# A nanobody against an archaeal winged helix-turn-helix protein

A lone tryptophan sits among the leucines and isoleucines of a largely helical site on the target, a winged helix-turn-helix protein from an uncultured archaeon.

Target sequence: MVLDKRRDKLEIIKSILSICKNDDATKTRIVYRANLNFKTAGIYLDWLINKGLIAKDENHFKLTTKGIELLSNLQDISPLFSEVF

Starting nanobody: EVQLVESGGGVVQPGGSLRLSCAASGFTVRDANMSWVRQAPGKGPEWVSWIFARVDVTFYADSVKGRFTISRDNSKNTLYLQMNSLRPEDTALYYCATDSGRRGGTFSSSQGTLVTVSS

Predicted structure:
Amino acid sequence: MVLDKRRDKLEIIKSILSICKNDDATKTRIVYRANLNFKTAGIYLDWLINKGLIAKDENHFKLTTKGIELLSNLQDISPLFSEVF
Amino acid sequence: EVQLVESGGGVVQPGGSLRLSCAASGFTVRDANMSWVRQAPGKGPEWVSWIFARVDVTFYADSVKGRFTISRDNSKNTLYLQMNSLRPEDTALYYCATDSGRRGGTFSSSQGTLVTVSS
């Protein structure tokens, strides 16, 4: 149960980071592409900025070097989470 | 050979603190995804905290958020869990787990250290 909720959060983070890998990542595009609402997207975007994973440039969000690394880890880590115990 | 050796468990009163350590050998902690897992008596394992390879991004289970802090010391090749404001429901066997920096989801885990939170 707790593991399932964590997987949802990580999939949302992975989705947002994937969208932000593109130079055209506005909040509106993130909301629609990640299937979120604006309130939820705002919470995740604020968190991602605070952790230094994305940066806001005018109306666009871009991955930082740290964000690129996390996205790579998340792309490889999904089987690991599924096989825990 | 990958090995994880944890320590720091014990008996503590509610509201107290403990710091668990997990010394790693056979791989570099900095390059691995690492986590803390606990198992309370008669219950299944619960993932408590995570730290990702090469970045210091951390996640916590809602049950421990704000009270527990995962960290690593790359110079000592050691993972830590700082546990504050401990509650009786935190009583469990705690162990660390890792993918050893390897792709494909291979896990190694330690034996576990008992934390008992009791008056």

All structures and effects described here come from computational prediction, not measurement. Each round mutates the best design so far, and mutations are dropped unless stated otherwise. Mutated residues always belong to the binder. Both chains have a W47, so its owner is always named.

## The C-terminal helices and the patch around target W47

Round 1 makes D99→F in CDR3, where the aspartate has no lasting contact with the target. With D99→F introduced, predicted affinity rises sharply, and the mutation is carried forward. F99 lies against target I77, P79 and L80. An aromatic ring probably suits this nonpolar surface much better than a carboxylate, which is costly to remove from water.

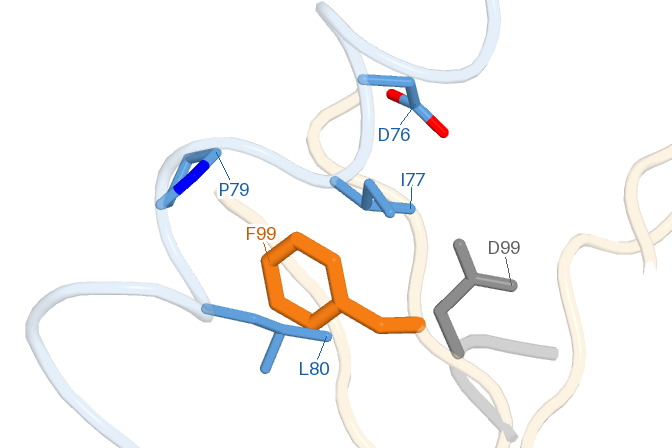
D99→F with target D76, I77, P79 and L80; close-ups show the old side chain in gray, the new one in orange and target residues in blue. Only one of the repeated predictions is pictured each time, with dashes for its possible hydrogen bonds; only those that persist from model to model count as bonds in the text.

Round 2 tries V55→N in CDR2, where the valine rests against target E69. The binder with V55→N is a weaker predicted hit than the best design so far. N55 only grazes target K66, E69, L70 and N73, which suggests that a short polar amide cannot replace the valine's nonpolar packing.

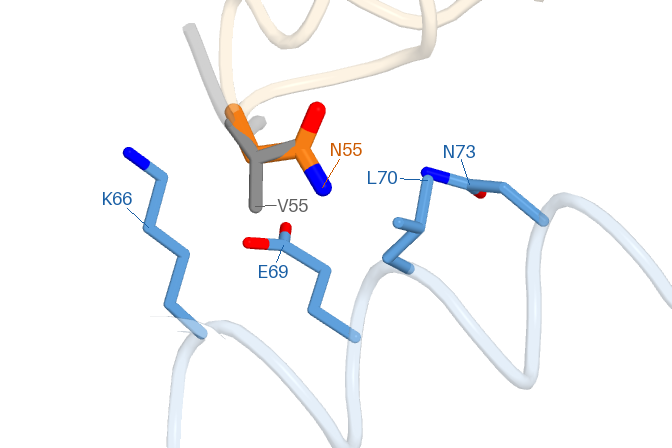
V55→N with target K66, E69, L70 and N73.

Round 3 combines R54→L + F59→K. R54 forms a salt bridge with target E69, and F59 sits against target L10, I13 and W47. The pair yields a binder expected to grip the target far less firmly. No reliable pose emerges. Placing a charge on a hydrophobic patch is a plausible cause, but its effect cannot be separated from removing the arginine.

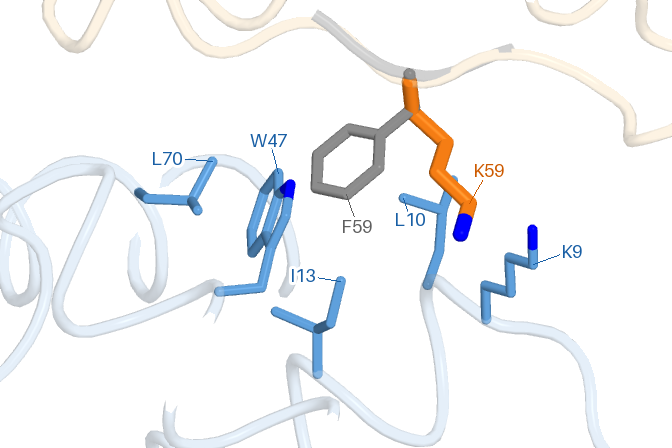
F59→K, laid onto the earlier design's pose, with target K9, L10, I13, W47 and L70.

Round 4 makes R54→P + D56→S, replacing residues that form salt bridges with target E69 and K66, respectively. The modelled interaction suffers badly. The binder shifts, P54 only brushes target K66, and S56 finds no stable partner. Lost charge pairing, a loop distorted by proline, or both may be responsible.

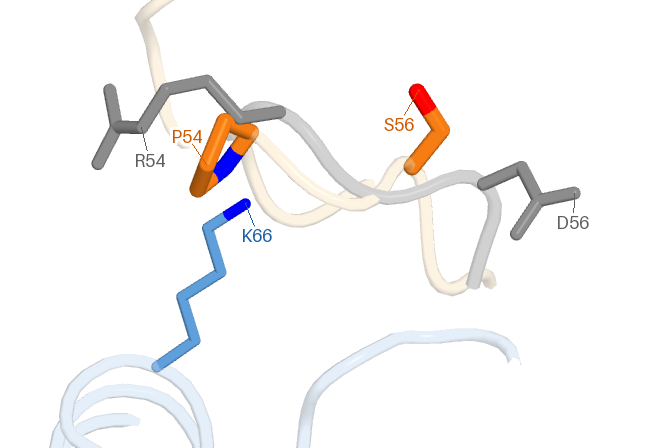
R54→P + D56→S with target K66, the old binder laid onto the new pose.

Round 5 tests F59→M + F107→T. F59 contacts target L10, I13 and W47, while F107 contacts target L80. With both introduced, predicted affinity rises, and both are carried forward. The new side chains keep the same partners, and binder Y60 gains a backbone hydrogen bond to target K9. Less bulky residues may let the surfaces settle together, though neither mutation can be credited alone.

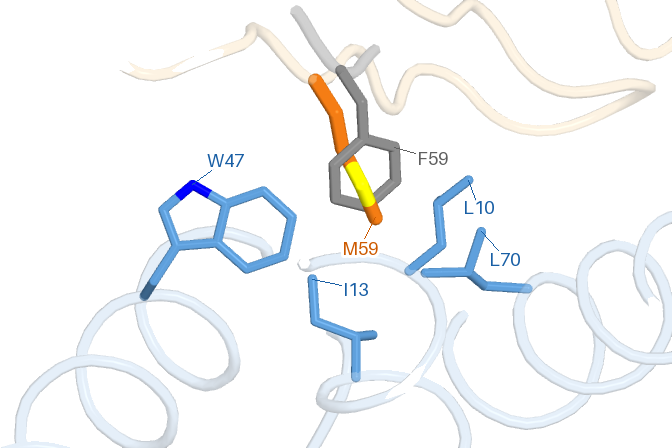
F59→M with target L10, I13, W47 and L70.

Round 6 makes V55→M, at the valine that leans on target E69. This binder is a stronger predicted hit and becomes the best design so far. M55 reaches target K66, E69 and L70, while the salt bridges from binder R54 and D56 disappear. A long, flexible, nonpolar chain probably covers the leucine and the hydrocarbon stems of its charged neighbours better than valine or asparagine can.

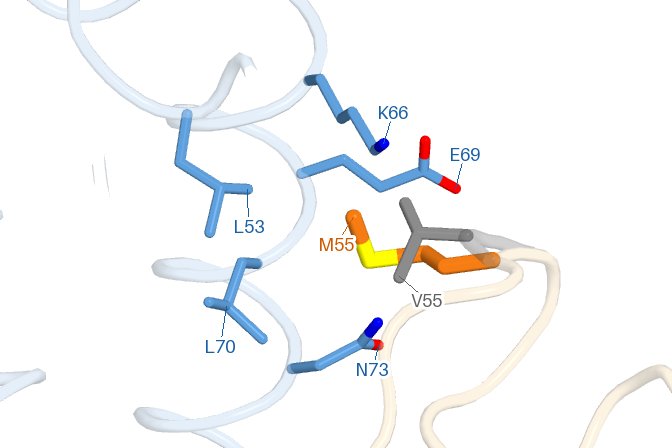
V55→M with target L53, K66, E69, L70 and N73.

## Around target N73, D76 and I77

Round 7 combines N33→V + F52→G. N33 touches target N73 and I77, and F52 spans target L70, N73, L74 and I77. The pair yields a binder predicted to hold the target much less firmly. There is no dependable pose to inspect. Removing the ring would probably leave a central cavity, although the valine may also contribute.

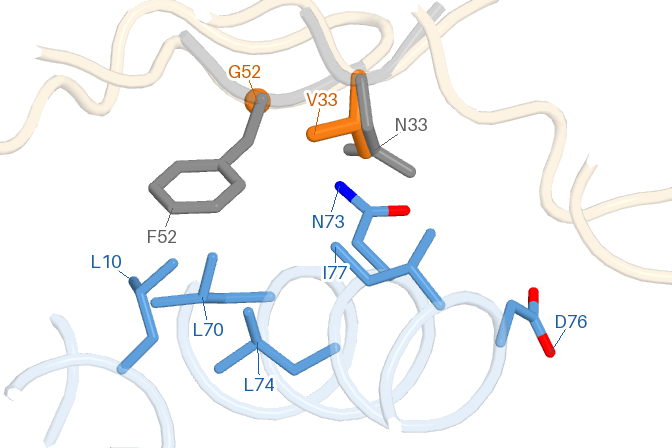
N33→V + F52→G with target L10, L70, N73, L74, D76 and I77.

Round 8 tries M59→F + G101→R. M59 lies against target K9, L10, I13 and W47, while G101 only skims target D76. The computed interaction suffers heavily. R101 forms a salt bridge with target D76 and binder R54 regains its own with target E69, but F59 lacks the contact with target K9, and binder W47 loses its hydrogen bond to target D8. Extra salt bridges apparently do not ensure a better fit, and either mutation could be the cause.

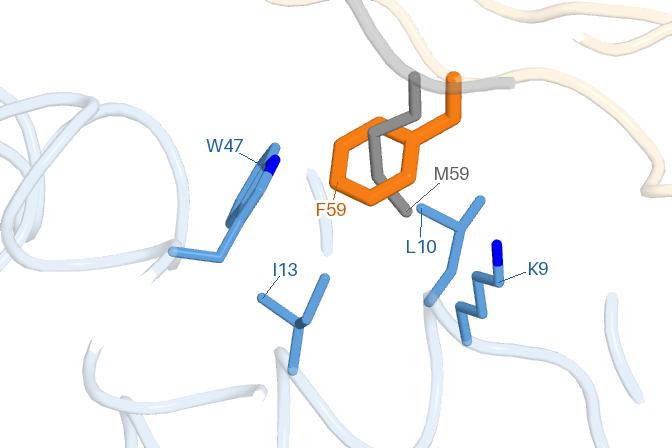
M59→F with target K9, L10, I13 and W47.

Round 9 makes N33→T, at the CDR1 asparagine that meets target N73 and I77. With N33→T introduced, predicted affinity falls steeply. T33 still touches target I77 and hydrogen bonds to target N73, so the local contacts do not explain the drop. Binder W47 loses target D8 and F81, suggesting that the disturbance spreads across the interface.

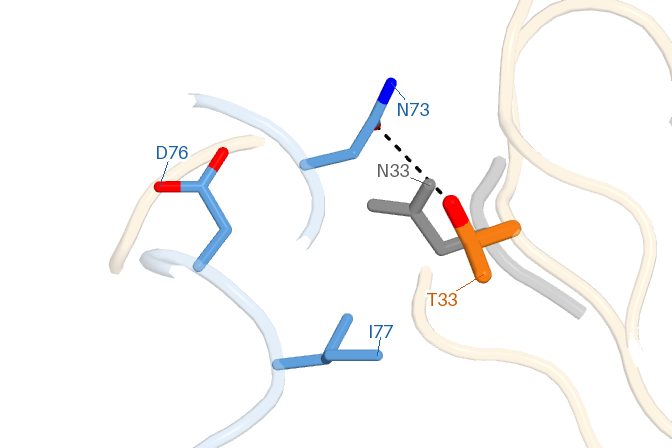
N33→T with target N73, D76 and I77.

## The hydrophobic stretch from target L70 to F85

Round 10 tests F99→D. In the best design so far, this ring contacts target I77, L80, V84 and F85. The binder with F99→D is a far weaker predicted hit. D99 makes only glancing contact with target F81, the pose moves, and binder V37 parts from target F85. This mirrors round 1 and supports the inference that this surface needs a hydrophobic partner.

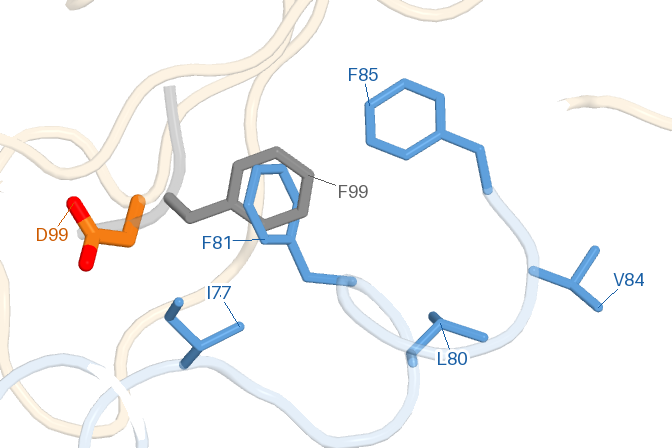
F99→D with target I77, L80, F81, V84 and F85.

Round 11 combines F52→T + S100→G. F52 covers target L70, N73, L74 and I77, whereas S100 hardly reaches target L80. The pair yields a binder expected to grip far less firmly. Its placement on the target is uncertain. Threonine is probably too small to replace the ring, and glycine may also loosen CDR3.

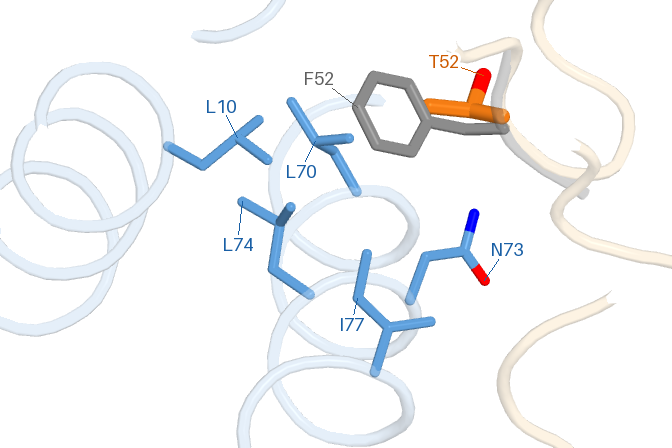
F52→T with target L10, L70, N73, L74 and I77.

Round 12 makes F99→M + S100→K. F99 nestles among target I77, L80, V84 and F85, with S100 at the fringe of target L80. The predicted interaction suffers greatly. M99 keeps target I77 and L80 but misses V84 and F85, and K100 stays peripheral. Hydrophobicity without a broad ring may be insufficient here, though the lysine is not tested separately.

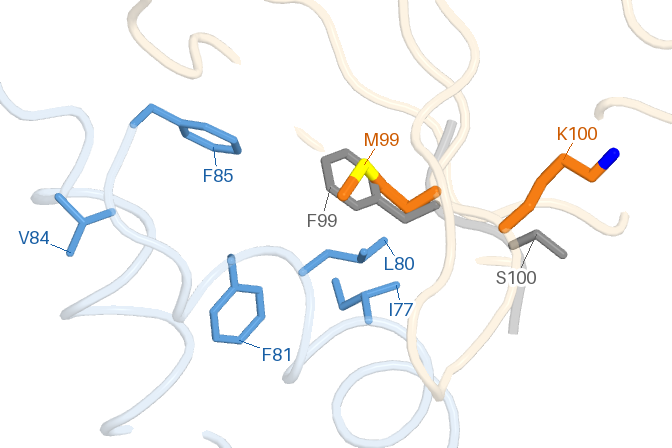
F99→M + S100→K with target I77, L80, F81, V84 and F85.

Round 13 tries W50→L + A53→S. W50 touches target L10 and I77, and A53 makes a backbone hydrogen bond to target N73. With both introduced, computed affinity falls sharply. L50 and S53 retain these contacts, which leaves the result unexplained locally. Binder W47 loses target D8 and K9, so one possibility is that the bulk of W50 helps position it.

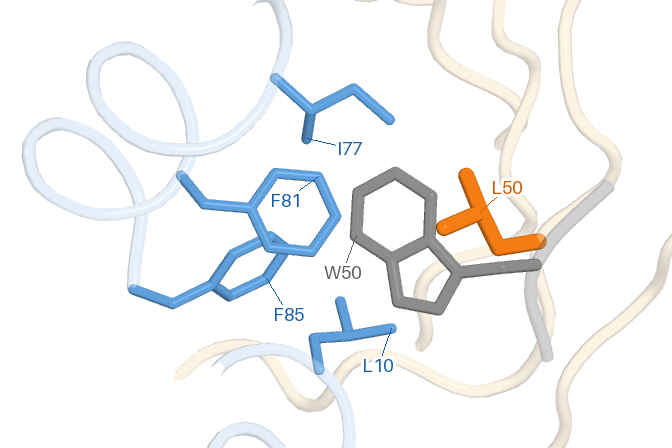
W50→L with target L10, I77, F81 and F85.

Round 14 makes T107→N. The threonine rests on target L80 and V84 and hydrogen bonds to target E83. The binder with T107→N is a much weaker predicted hit than the best design so far. N107 keeps only target V84, and binder W47 again loses target D8 and K9. Threonine probably suits this mixed surface by offering both a methyl for packing and a hydroxyl for the glutamate.

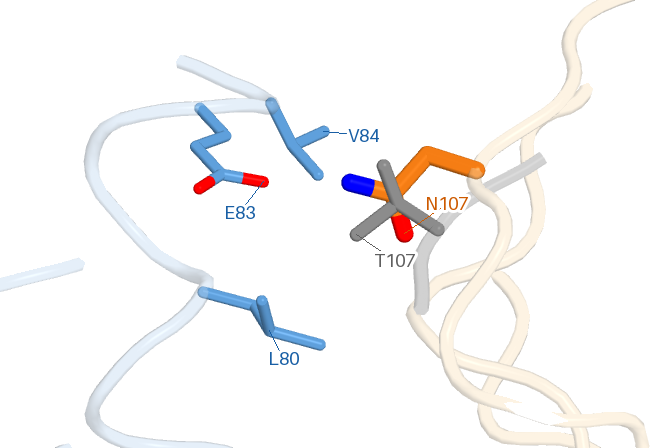
T107→N with target L80, E83 and V84.

## The surface facing CDR1 and CDR2

Round 15 tests V57→T, at a valine in light contact with target W47, L53 and K66. It yields a binder predicted to grip about as firmly as the best design so far, which keeps its valine. T57 just brushes target L53 and K66. The two side chains have similar shapes, and a hydroxyl probably costs little at such a loosely packed position.

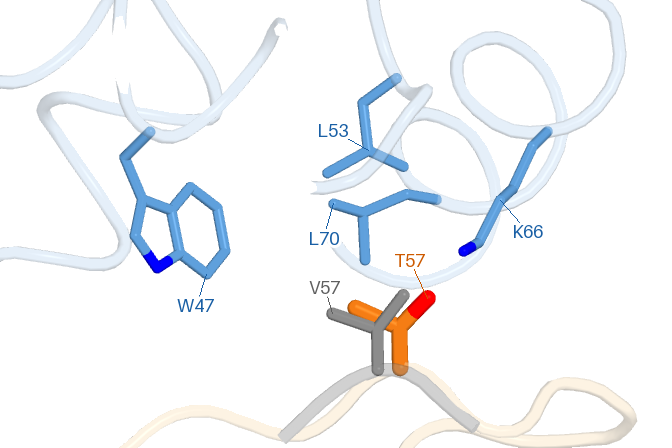
V57→T with target W47, L53, K66 and L70.

Round 16 combines F52→G + A53→N. F52 lies across target L70, N73, L74 and I77, beside the backbone hydrogen bond between binder A53 and target N73. The modelled interaction suffers severely. No trustworthy pose results. Loss of the ring is the common thread with rounds 7 and 11, though each includes a second mutation.

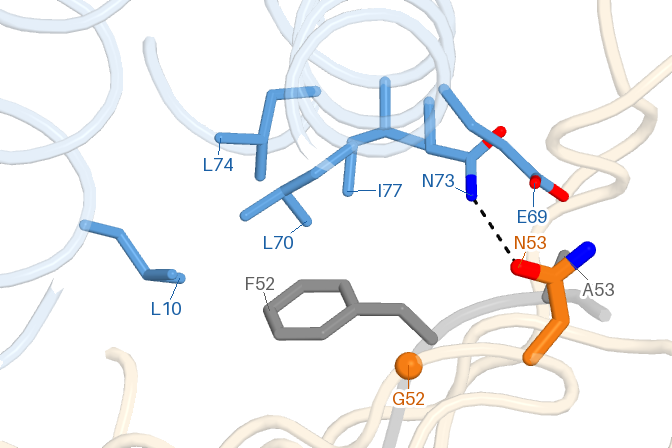
F52→G + A53→N with target L10, E69, L70, N73, L74 and I77.

Round 17 makes N33→W + A53→G. N33 sits against target N73 and I77, and A53 has its backbone hydrogen bond to target N73. With both introduced, predicted affinity drops a long way. The complex cannot be modelled with confidence. The indole may crowd the helix, and glycine may make CDR2 too mobile.

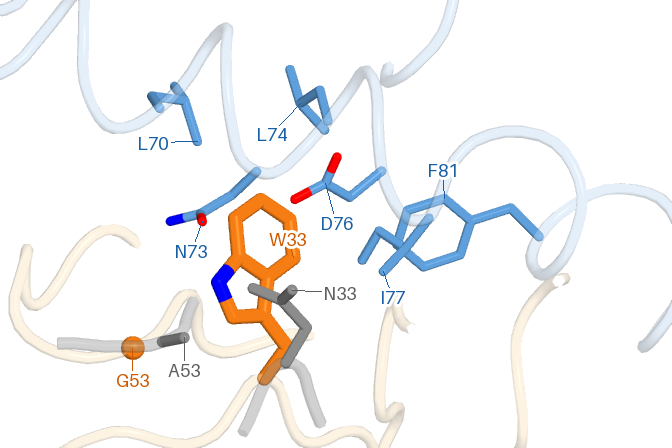
N33→W + A53→G with target L70, N73, L74, D76, I77 and F81.

Round 18 tries N33→W alone, again replacing the asparagine that contacts target N73 and I77. This binder is a far weaker predicted hit. W33 keeps target I77 but loses target N73, and binder W47 separates from target D8 and K9. Since the small threonine also fares poorly, the position probably depends on asparagine's particular shape and polarity.

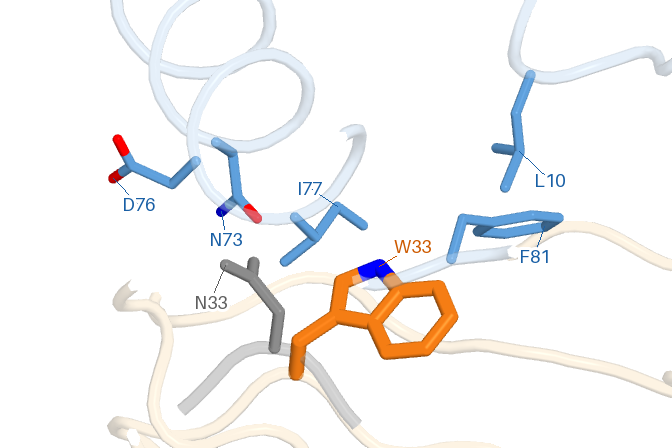
N33→W with target L10, N73, D76, I77 and F81.

## The whole interface

The best design overall comes from round 6 and carries V55→M + F59→M + D99→F + F107→T. It is predicted to bind far better than the starting nanobody, and its interface is modelled with confidence.

Final sequence: EVQLVESGGGVVQPGGSLRLSCAASGFTVRDANMSWVRQAPGKGPEWVSWIFARMDVTMYADSVKGRFTISRDNSKNTLYLQMNSLRPEDTALYYCATFSGRRGGTTSSSQGTLVTVSS

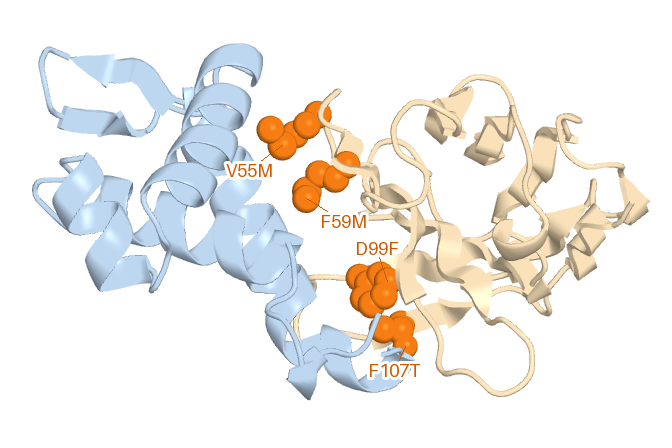
The final complex, with the target in pale blue, the binder in pale orange and side chains that differ from the start as orange spheres.

The predictions favor broad nonpolar coverage of the target's helices. The clearest preferences are phenylalanine at binder position 99, against target I77, L80, V84 and F85, and methionine at 55, across target K66, E69 and L70. Binder F52, W50 and M59 appear to complete that coverage, though their evidence comes only from paired mutations. At mixed polar and nonpolar spots, the predictions favor asparagine at binder position 33 and threonine at 107, while 57 accepts valine or threonine.

Binder W47, Y60 and D62 engage the target around D8 and K9. Many variants with weaker predicted binding lose the hydrogen bond from binder W47 to target D8, although that may be a symptom of poor fit. The predictions argue against a carboxylate at 99, a short polar residue at 55, variants that shrink the aromatics at 50, 52 or 99, and trading close packing for salt bridges.